Researcher: The target is a vWA domain-containing protein from Vulcanisaeta, possibly just one domain of it, and the binder is a nanobody.

The target sequence: MLTRSRSNSKHVICVTDGRTVNSSMCIKEAVKLRRSGTTISTIAIGENSDDELLMRLSKIGGGLFIKISSIHDLGKALIMDKLHSI

The starting nanobody: QVQLVETGGGLVQPGGSLRLSCAASGFTSSYALMGWARQVPGKGLEWVSYILANGSISYQDSVKGRFTISRDNAKSTVYLQMNSLKPEDTAVYYCATLTRLGGPYSYRFSWGQGTQVTVSS

In silico complex, binder last:
């Protein structure tokens, strides 16, 4: 399972190509971050990612959920997240 | 999945023009965003221009007034007319799309293989 986070001031990007057994802990951390003023976007890679969890995390965090087919697109997807409004 | 094919790149002298085209296939033509980014040698990726579903258009400051983005929804195609080209416009240009998924603020991102634009005397 590949999971990555990038932080830029008050914005966190969570990236994964898999699933986690600790969904409730991820949600708890997302709520904690949101309360501190941090926004959260999520990026799902491939067809085996936990899209429901990632969508929920981005909803909690006030950011985007972005799905990509391959890790080779990750750099491009990160600049997509910099867009203000879709 | 959406497949994207960029065409129209090439070698041009400073002050010249090129028109990039990007045809999207394998999905419906209802896109939340269609646009262009570029990978400049020795620098990172940067957005150049995009069109949102509601018709709103954005340009990077360095290309405003020189580049024009447009689309043909019937052909699922987005274009970038590039005029008054400068050496600093030299880059691989990538077409990009966002397709809405079932939830709010949720998107599938698709990206082409790129087309080279070289501006040199």
């Amino acid at each position: 399972m590949l999971t990555r986070s990038r932080s830029n001031s008050k914005h966190v990007i969570c990236v994964t190509d898999g699933r986690t057994v600790n969904s409730s802990m991820c949600i708890k951390e997302a709520v904690k971050l949101r309360r501190s003023g941090t926004t959260i976007s999520t990026i799902a890679i491939g067809e085996n990612s936990d899209d429901e969890l990632l969508m929920r995390l981005s909803k909690i965090g006030g950011g985007l959920f972005i799905k990509i087919s391959s890790i080779h697109d990750l750099g491009k997807a990160l600049i997509m997240d910099k867009l203000h409004s879709i | 999945q959406v497949q994207l094919v960029e065409t129209g790149g090439g070698l041009v002298q400073p002050g010249g023009s090129l028109r990039l085209s990007c045809a999207a296939s394998g999905f419906t033509s209802s896109y939340a965003l269609m646009g262009w980014a570029r990978q400049v040698p020795g620098k990172g990726l940067e957005w150049v221009s995009y069109i949102l579903a509601n018709g709103s258009i954005s340009y990077q400051d360095s290309v405003k007034g020189r580049f024009t983005i447009s689309r043909d929804n019937a052909k699922s195609t987005v274009y970038l007319q590039m005029n008054s080209l400068k050496p600093e416009d030299t880059a691989v240009y990538y077409c990009a799309t966002l397709t809405r998924l079932g939830g709010p603020y949720s998107y599938r991102f698709s990206w082409g293989q790129g087309t080279q634009v070289t501006v040199s005397s």

Numbering is sequential along each chain, with no antibody scheme. Where is the site?

Modeller: On a strand and a neighbouring helix. The nanobody's CDR3 pairs backbone to backbone with the target strand at Phe65 and Lys67, while framework residues Leu45, Trp47, Tyr94 and Trp111 cover the target helix around Lys76 to Leu83. All structures and outcomes here are computed, not measured.

Researcher: What comes of swapping Leu98 to Phe and Tyr107 to Phe, both in CDR3?

Modeller: Predicted binding is weaker. Leu98 lies against the target's Met80 and Ile86, and Tyr107 touches Ile86 while pairing with the strand. The variant cannot be placed reliably, so either the added bulk or the missing hydroxyl could be responsible.

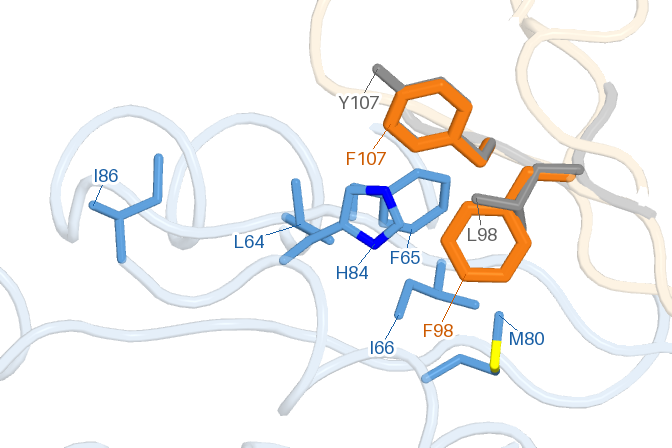
Leu98 to Phe and Tyr107 to Phe near the target's Phe65, Met80 and Ile86, with old side chains gray, new ones orange and target residues blue. Dashes in these pictures mark polar contacts in a single prediction; the description keeps to bonds found in a majority of the models.

Researcher: And Leu101 to Met, in the same loop?

Modeller: Predicted affinity is about unchanged. Leucine touches the target's Phe65, and the longer methionine also reaches Met55 and Lys67. The extra reach earns nothing, so the starting design remains the current lead.

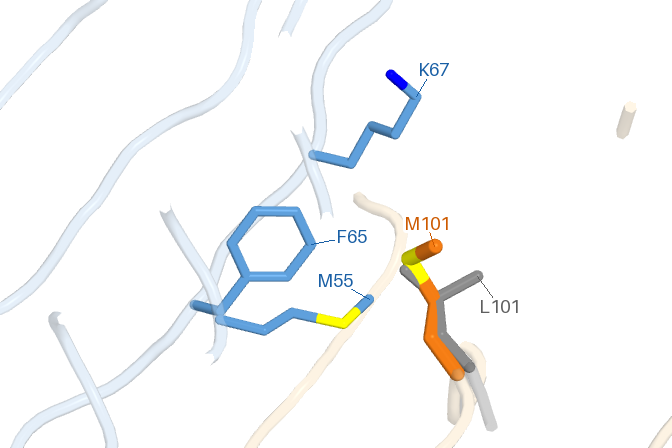
Leu101 to Met beside the target's Met55, Phe65 and Lys67.

Researcher: What about Tyr105 to Met with Tyr107 to Lys?

Modeller: That scores far below the current lead. Both tyrosines pair with the target strand, their rings resting on its Leu64 and Ile86 respectively. With no dependable pose for the variant, I can only suspect that lysine's charge suits this greasy surface poorly.

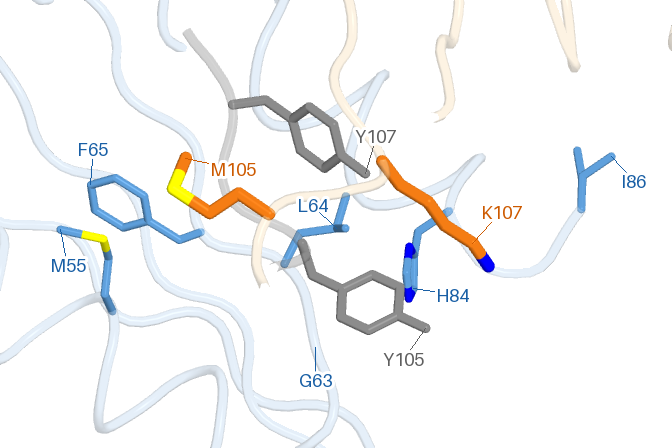
Tyr105 to Met and Tyr107 to Lys near the target's Leu64, Phe65 and Ile86.

Researcher: How does Phe109 to Tyr fare, near the end of CDR3?

Modeller: Predicted affinity decreases sharply. Phe109 sits between the target's strand and helix, against Ile68, Lys76, Ala77 and Met80, and no convincing complex emerges with tyrosine. The added hydroxyl probably lacks room or a hydrogen-bond partner in that pocket.

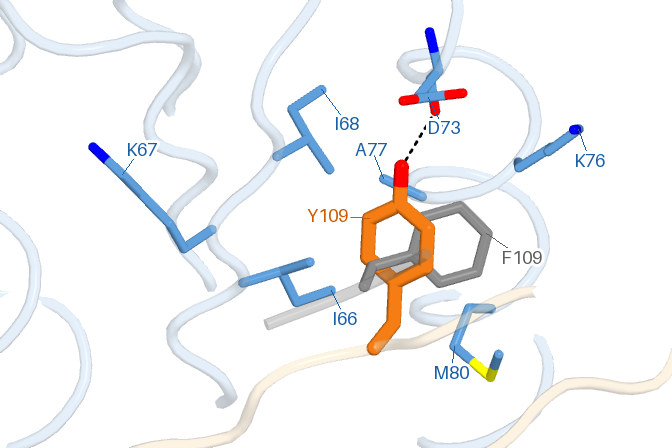
Phe109 to Tyr among the target's Ile68, Lys76, Ala77 and Met80.

Researcher: In CDR2, what does Ser58 to Trp do?

Modeller: Predicted binding is stronger, and this becomes the current lead. Serine has no lasting contact, whereas the large indole reaches the target's His84. The binder's Tyr50 also gains a hydrogen bond to the His84 backbone, and Tyr107 meets target Ile66, though Leu33 and Trp47 leave target Met80. The gain plausibly comes from securing the helix end.

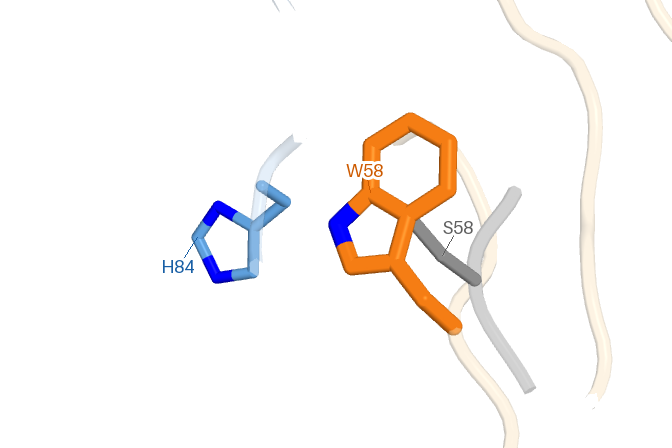
Ser58 to Trp beside the target's His84.

Researcher: Suppose the next step takes Leu52 to Phe and Trp58 to Glu.

Modeller: By the score it is far inferior. Leu52 only grazes the target's Ser85 and Ile86, and Trp58 supplies the His84 contact. The variant's position is uncertain, so I cannot separate possible crowding at 52 from loss of the ring at 58.

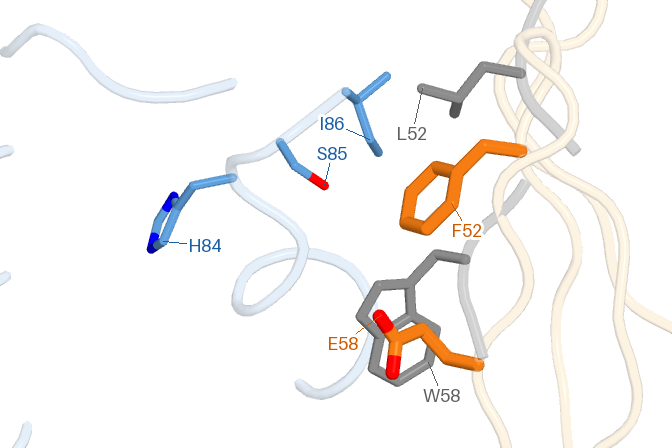
Leu52 to Phe and Trp58 to Glu near the target's His84, Ser85 and Ile86.

Researcher: And Tyr50 to Leu in CDR2, with Ser106 to Glu in CDR3?

Modeller: Predicted binding is much weaker, with no settled pose. Tyr50 touches the target's Leu83 and bonds to the His84 backbone, and leucine has no polar group to offer. Ser106 lies against target Phe65, where a larger, charged residue may fit badly. Either swap could be the cause.

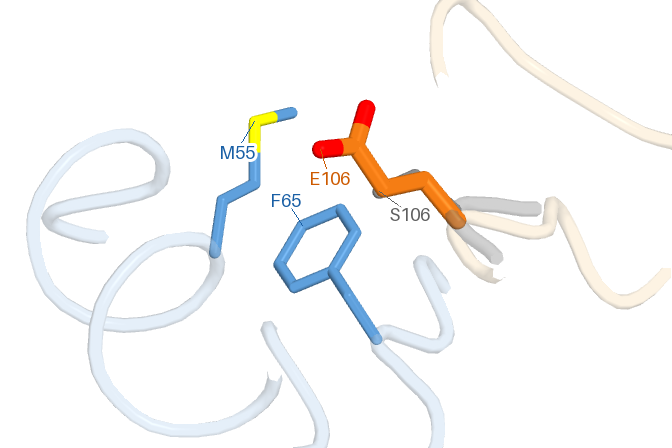
Ser106 to Glu near the target's Met55 and Phe65.

Researcher: What happens with Tyr107 to Asn alone?

Modeller: Predicted affinity drops steeply, and the complex is no longer modelled with confidence. Asparagine could in principle keep the backbone bonds to the target's Phe65 and Lys67, but it is a poor cover for Ile66 and Ile86. I infer that the tyrosine side chain helps hold the strand pairing in place.

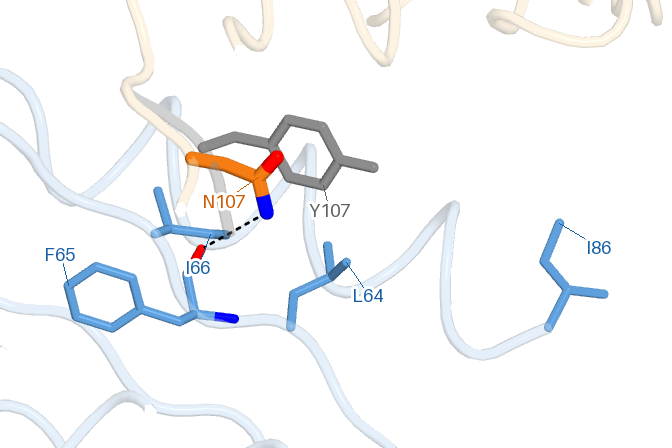
Tyr107 to Asn near the target's Phe65, Ile66 and Ile86.

Researcher: How about Phe109 to Met?

Modeller: It scores level with the current lead and is not kept. Methionine retains the backbone bond to the target's Lys67 and fills the same pocket, although the binder's Tyr50 and Trp58 lose target His84. Set beside the tyrosine result, this suggests the pocket needs nonpolar bulk, though not necessarily a ring.

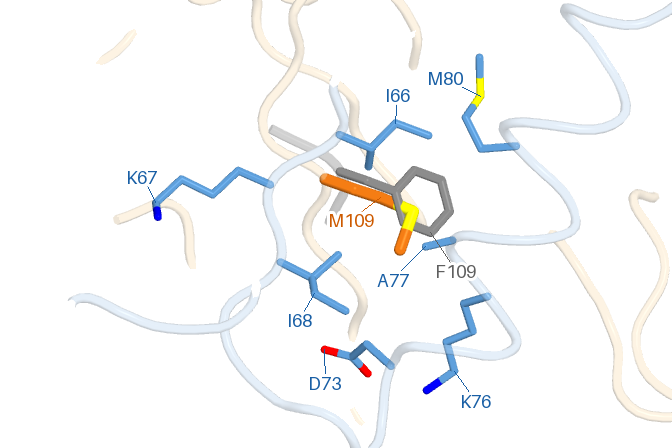
Phe109 to Met among the target's Ile68, Lys76, Ala77 and Met80.

Researcher: What of Leu98 to Phe together with Tyr105 to Phe?

Modeller: The pair scores far lower, and no trustworthy placement is found. Leu98 rests on the target's Met80, and Tyr105 on its Leu64. Phe98 has now appeared in two losing variants, which hints at limited room, but it is never tested alone.

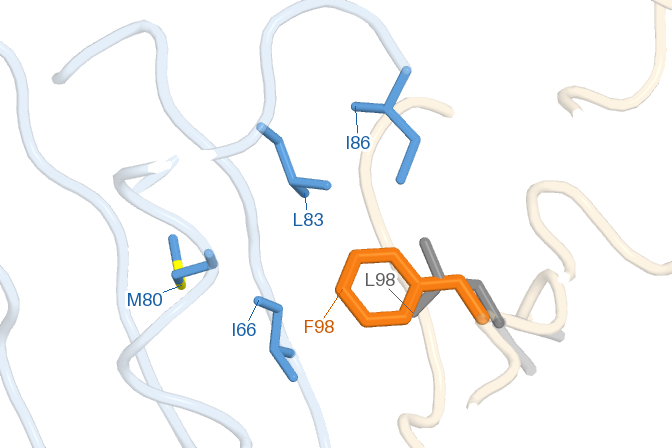
Leu98 to Phe near the target's Ile66, Met80 and Leu83.

Researcher: Back in CDR2, what about Tyr50 to Gly and Leu52 to Ala?

Modeller: Predicted binding is far weaker. Glycine removes the side chain that meets the target's Leu83 and His84, and alanine shortens one that brushes Ser85 and Ile86. The pose is unresolved, but stripping both probably leaves the helix end unsupported.

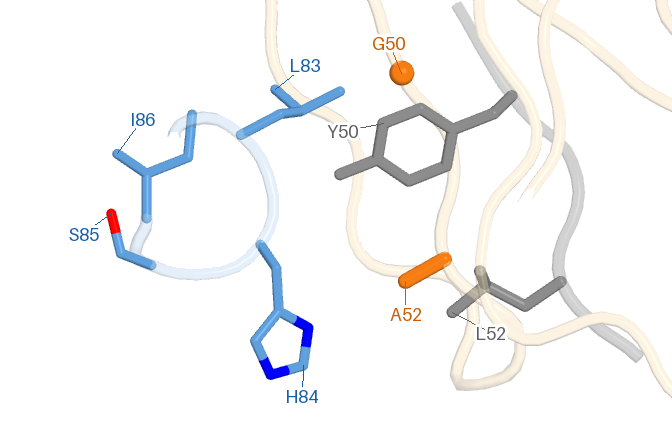
Tyr50 to Gly and Leu52 to Ala near the target's Leu83, His84, Ser85 and Ile86.

Researcher: And Tyr50 to Glu with Tyr105 to Asn?

Modeller: Predicted affinity increases, making this the current lead. The pose shifts, and Glu50 forms a salt bridge with the target's Arg4 and a hydrogen bond to His84. Asn105 keeps tyrosine's contact with target Leu64 and its backbone bond to Phe65. The binder's Leu33 now meets target Leu2 and Met80, while Trp47 loses its bond to the Ile79 backbone and Trp58 moves from His84 to Arg4. Engaging the target's N-terminal segment is a plausible reason for the gain, though neither swap is isolated.

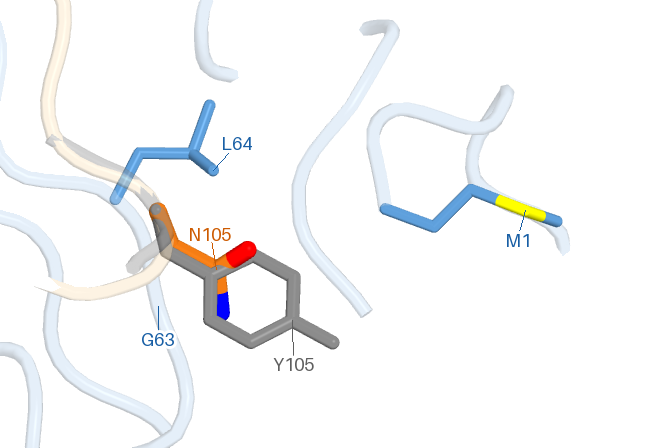
Tyr105 to Asn near the target's Met1, Gly63 and Leu64.

Researcher: From there, what do Ala32 to Lys in CDR1 and Tyr107 to Arg give?

Modeller: A much inferior design by the score. Ala32 skims the target's Leu2, and Tyr107 now leans on that same leucine. The variant has no well-defined pose. Long, positive side chains seem poor partners for a nonpolar residue so close to target Arg4, but their effects cannot be separated.

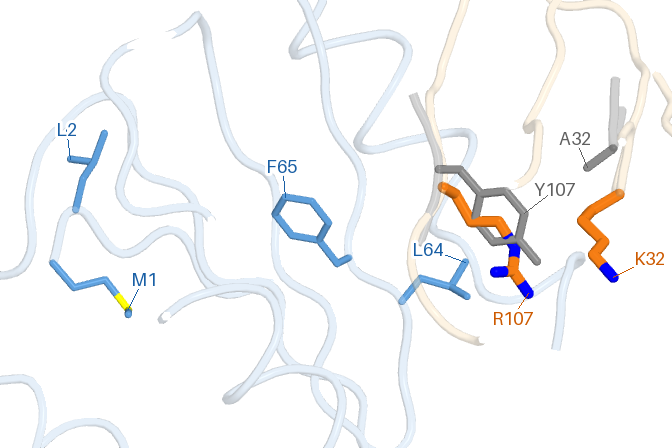
Ala32 to Lys and Tyr107 to Arg near the target's Met1, Leu2 and Phe65.

Researcher: What about Ala32 to Pro and Leu33 to Gln?

Modeller: Predicted affinity decreases greatly. Leu33 touches the target's Leu2, Met80 and His84, but neither new residue holds a contact. The binder's Glu50, Leu52 and Trp58 also let go of the target's N-terminal segment. Proline may distort CDR1, or polar glutamine may break up the nonpolar cluster.

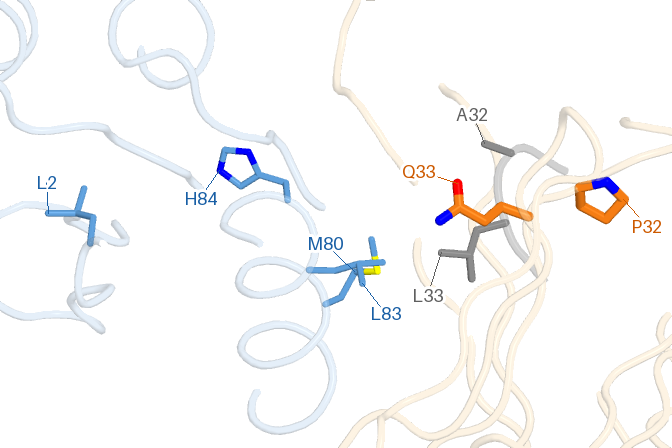
Ala32 to Pro and Leu33 to Gln near the target's Leu2, Met80 and His84.

Researcher: How does Trp58 to Tyr with Arg108 to Tyr compare?

Modeller: Predicted binding is much the same, so the current lead stays. Tyr58 lies against the target's Arg4 as tryptophan does. In CDR3, Tyr108 rests on target Lys67, which arginine hardly reaches, but that closer contact brings no net benefit here.

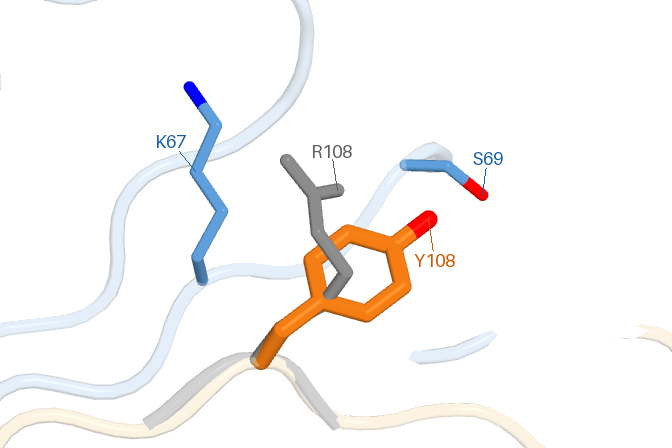
Arg108 to Tyr near the target's Lys67 and Ser69.

Researcher: And Tyr107 to Lys with Phe109 to Leu?

Modeller: It scores far below the current lead. Both positions keep their backbone bonds to the strand, but Lys107 loses the target's Leu2 and Leu109 falls short of Met80. The Glu50 salt bridge to target Arg4 disappears too. Strand pairing apparently is not enough without the side-chain packing around it.

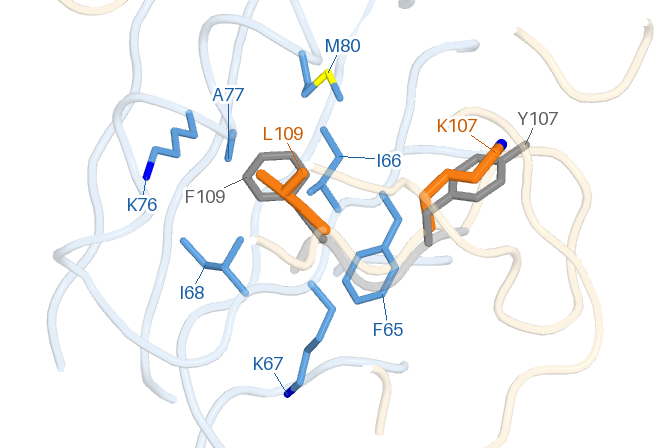
Tyr107 to Lys and Phe109 to Leu near the target's Phe65, Lys67, Ile68 and Met80.

Researcher: What does Arg108 to Glu do by itself?

Modeller: Predicted binding is weaker. An acid near the target's Lys67 might seem attractive, but glutamate, like arginine, makes only glancing contact and forms no salt bridge. The contacts do not explain the decline.

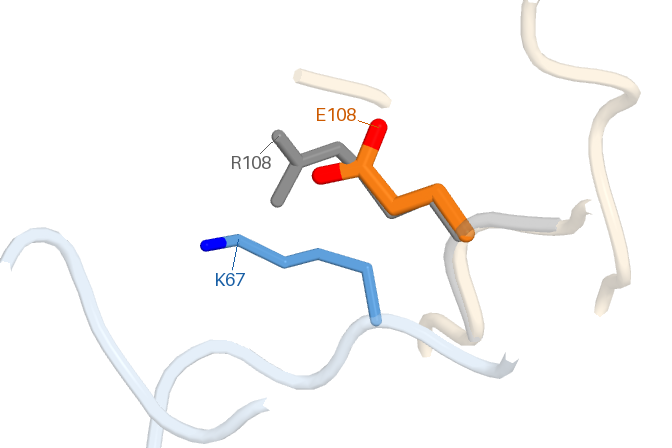
Arg108 to Glu beside the target's Lys67.

Researcher: And Trp58 to Glu combined with Arg108 to Tyr?

Modeller: That scores above the current lead and replaces it. Tyr108 again rests on the target's Lys67, and Glu58 lies against Arg4. The earlier variant with Tyr58 and Tyr108 only tied, so glutamate is the better choice at 58 in this setting. Charge complementarity is a reasonable inference, although Glu58 shows no salt bridge. Its earlier poor showing came alongside Phe52, before the pose shifted toward Arg4.

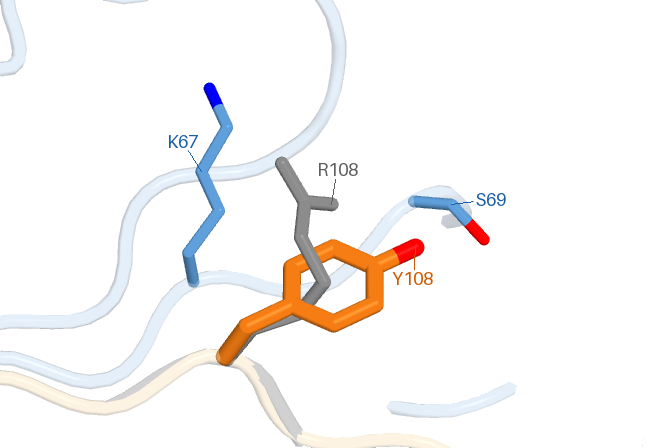
Arg108 to Tyr beside the target's Lys67 and Ser69.

Researcher: Which design is best overall?

Modeller: That one, carrying Tyr50 to Glu, Ser58 to Glu, Tyr105 to Asn and Arg108 to Tyr. It scores far above the start, and its predicted interface is moderately confident.

Its sequence: QVQLVETGGGLVQPGGSLRLSCAASGFTSSYALMGWARQVPGKGLEWVSEILANGSIEYQDSVKGRFTISRDNAKSTVYLQMNSLKPEDTAVYYCATLTRLGGPNSYYFSWGQGTQVTVSS

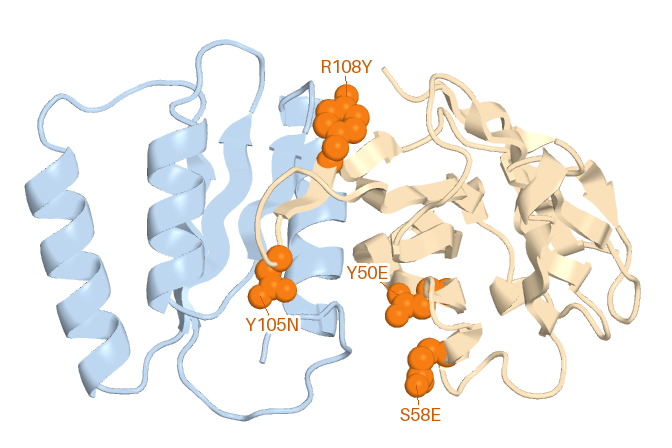
The whole final complex, with the target pale blue, the binder pale orange and side chains that differ from the start as orange spheres.

Researcher: So what does this target want from a binder?

Modeller: The predictions favor a CDR3 that pairs with the target's Phe65 and Lys67 through the backbone of binder positions 105, 107 and 109, backed by nonpolar packing. They prefer tyrosine at 107, and phenylalanine or methionine at 109 to fill the pocket between strand and helix. Asparagine serves at 105, and tyrosine at 108 can lie along target Lys67.

The binder's Leu33 and Leu98 bridge target Leu2 and Met80, while its unchanged framework residues cover the helix. In CDR2, the predictions favor glutamates at 50 and 58, facing target Arg4.

On the binder, the swaps to avoid are asparagine at 107, tyrosine at 109 and glutamate at 108, each of which lowers predicted affinity alone. Positive charge at 107, phenylalanine at 98 and changes at 32, 33 or 52 also look unfavorable, though that evidence comes only from paired swaps.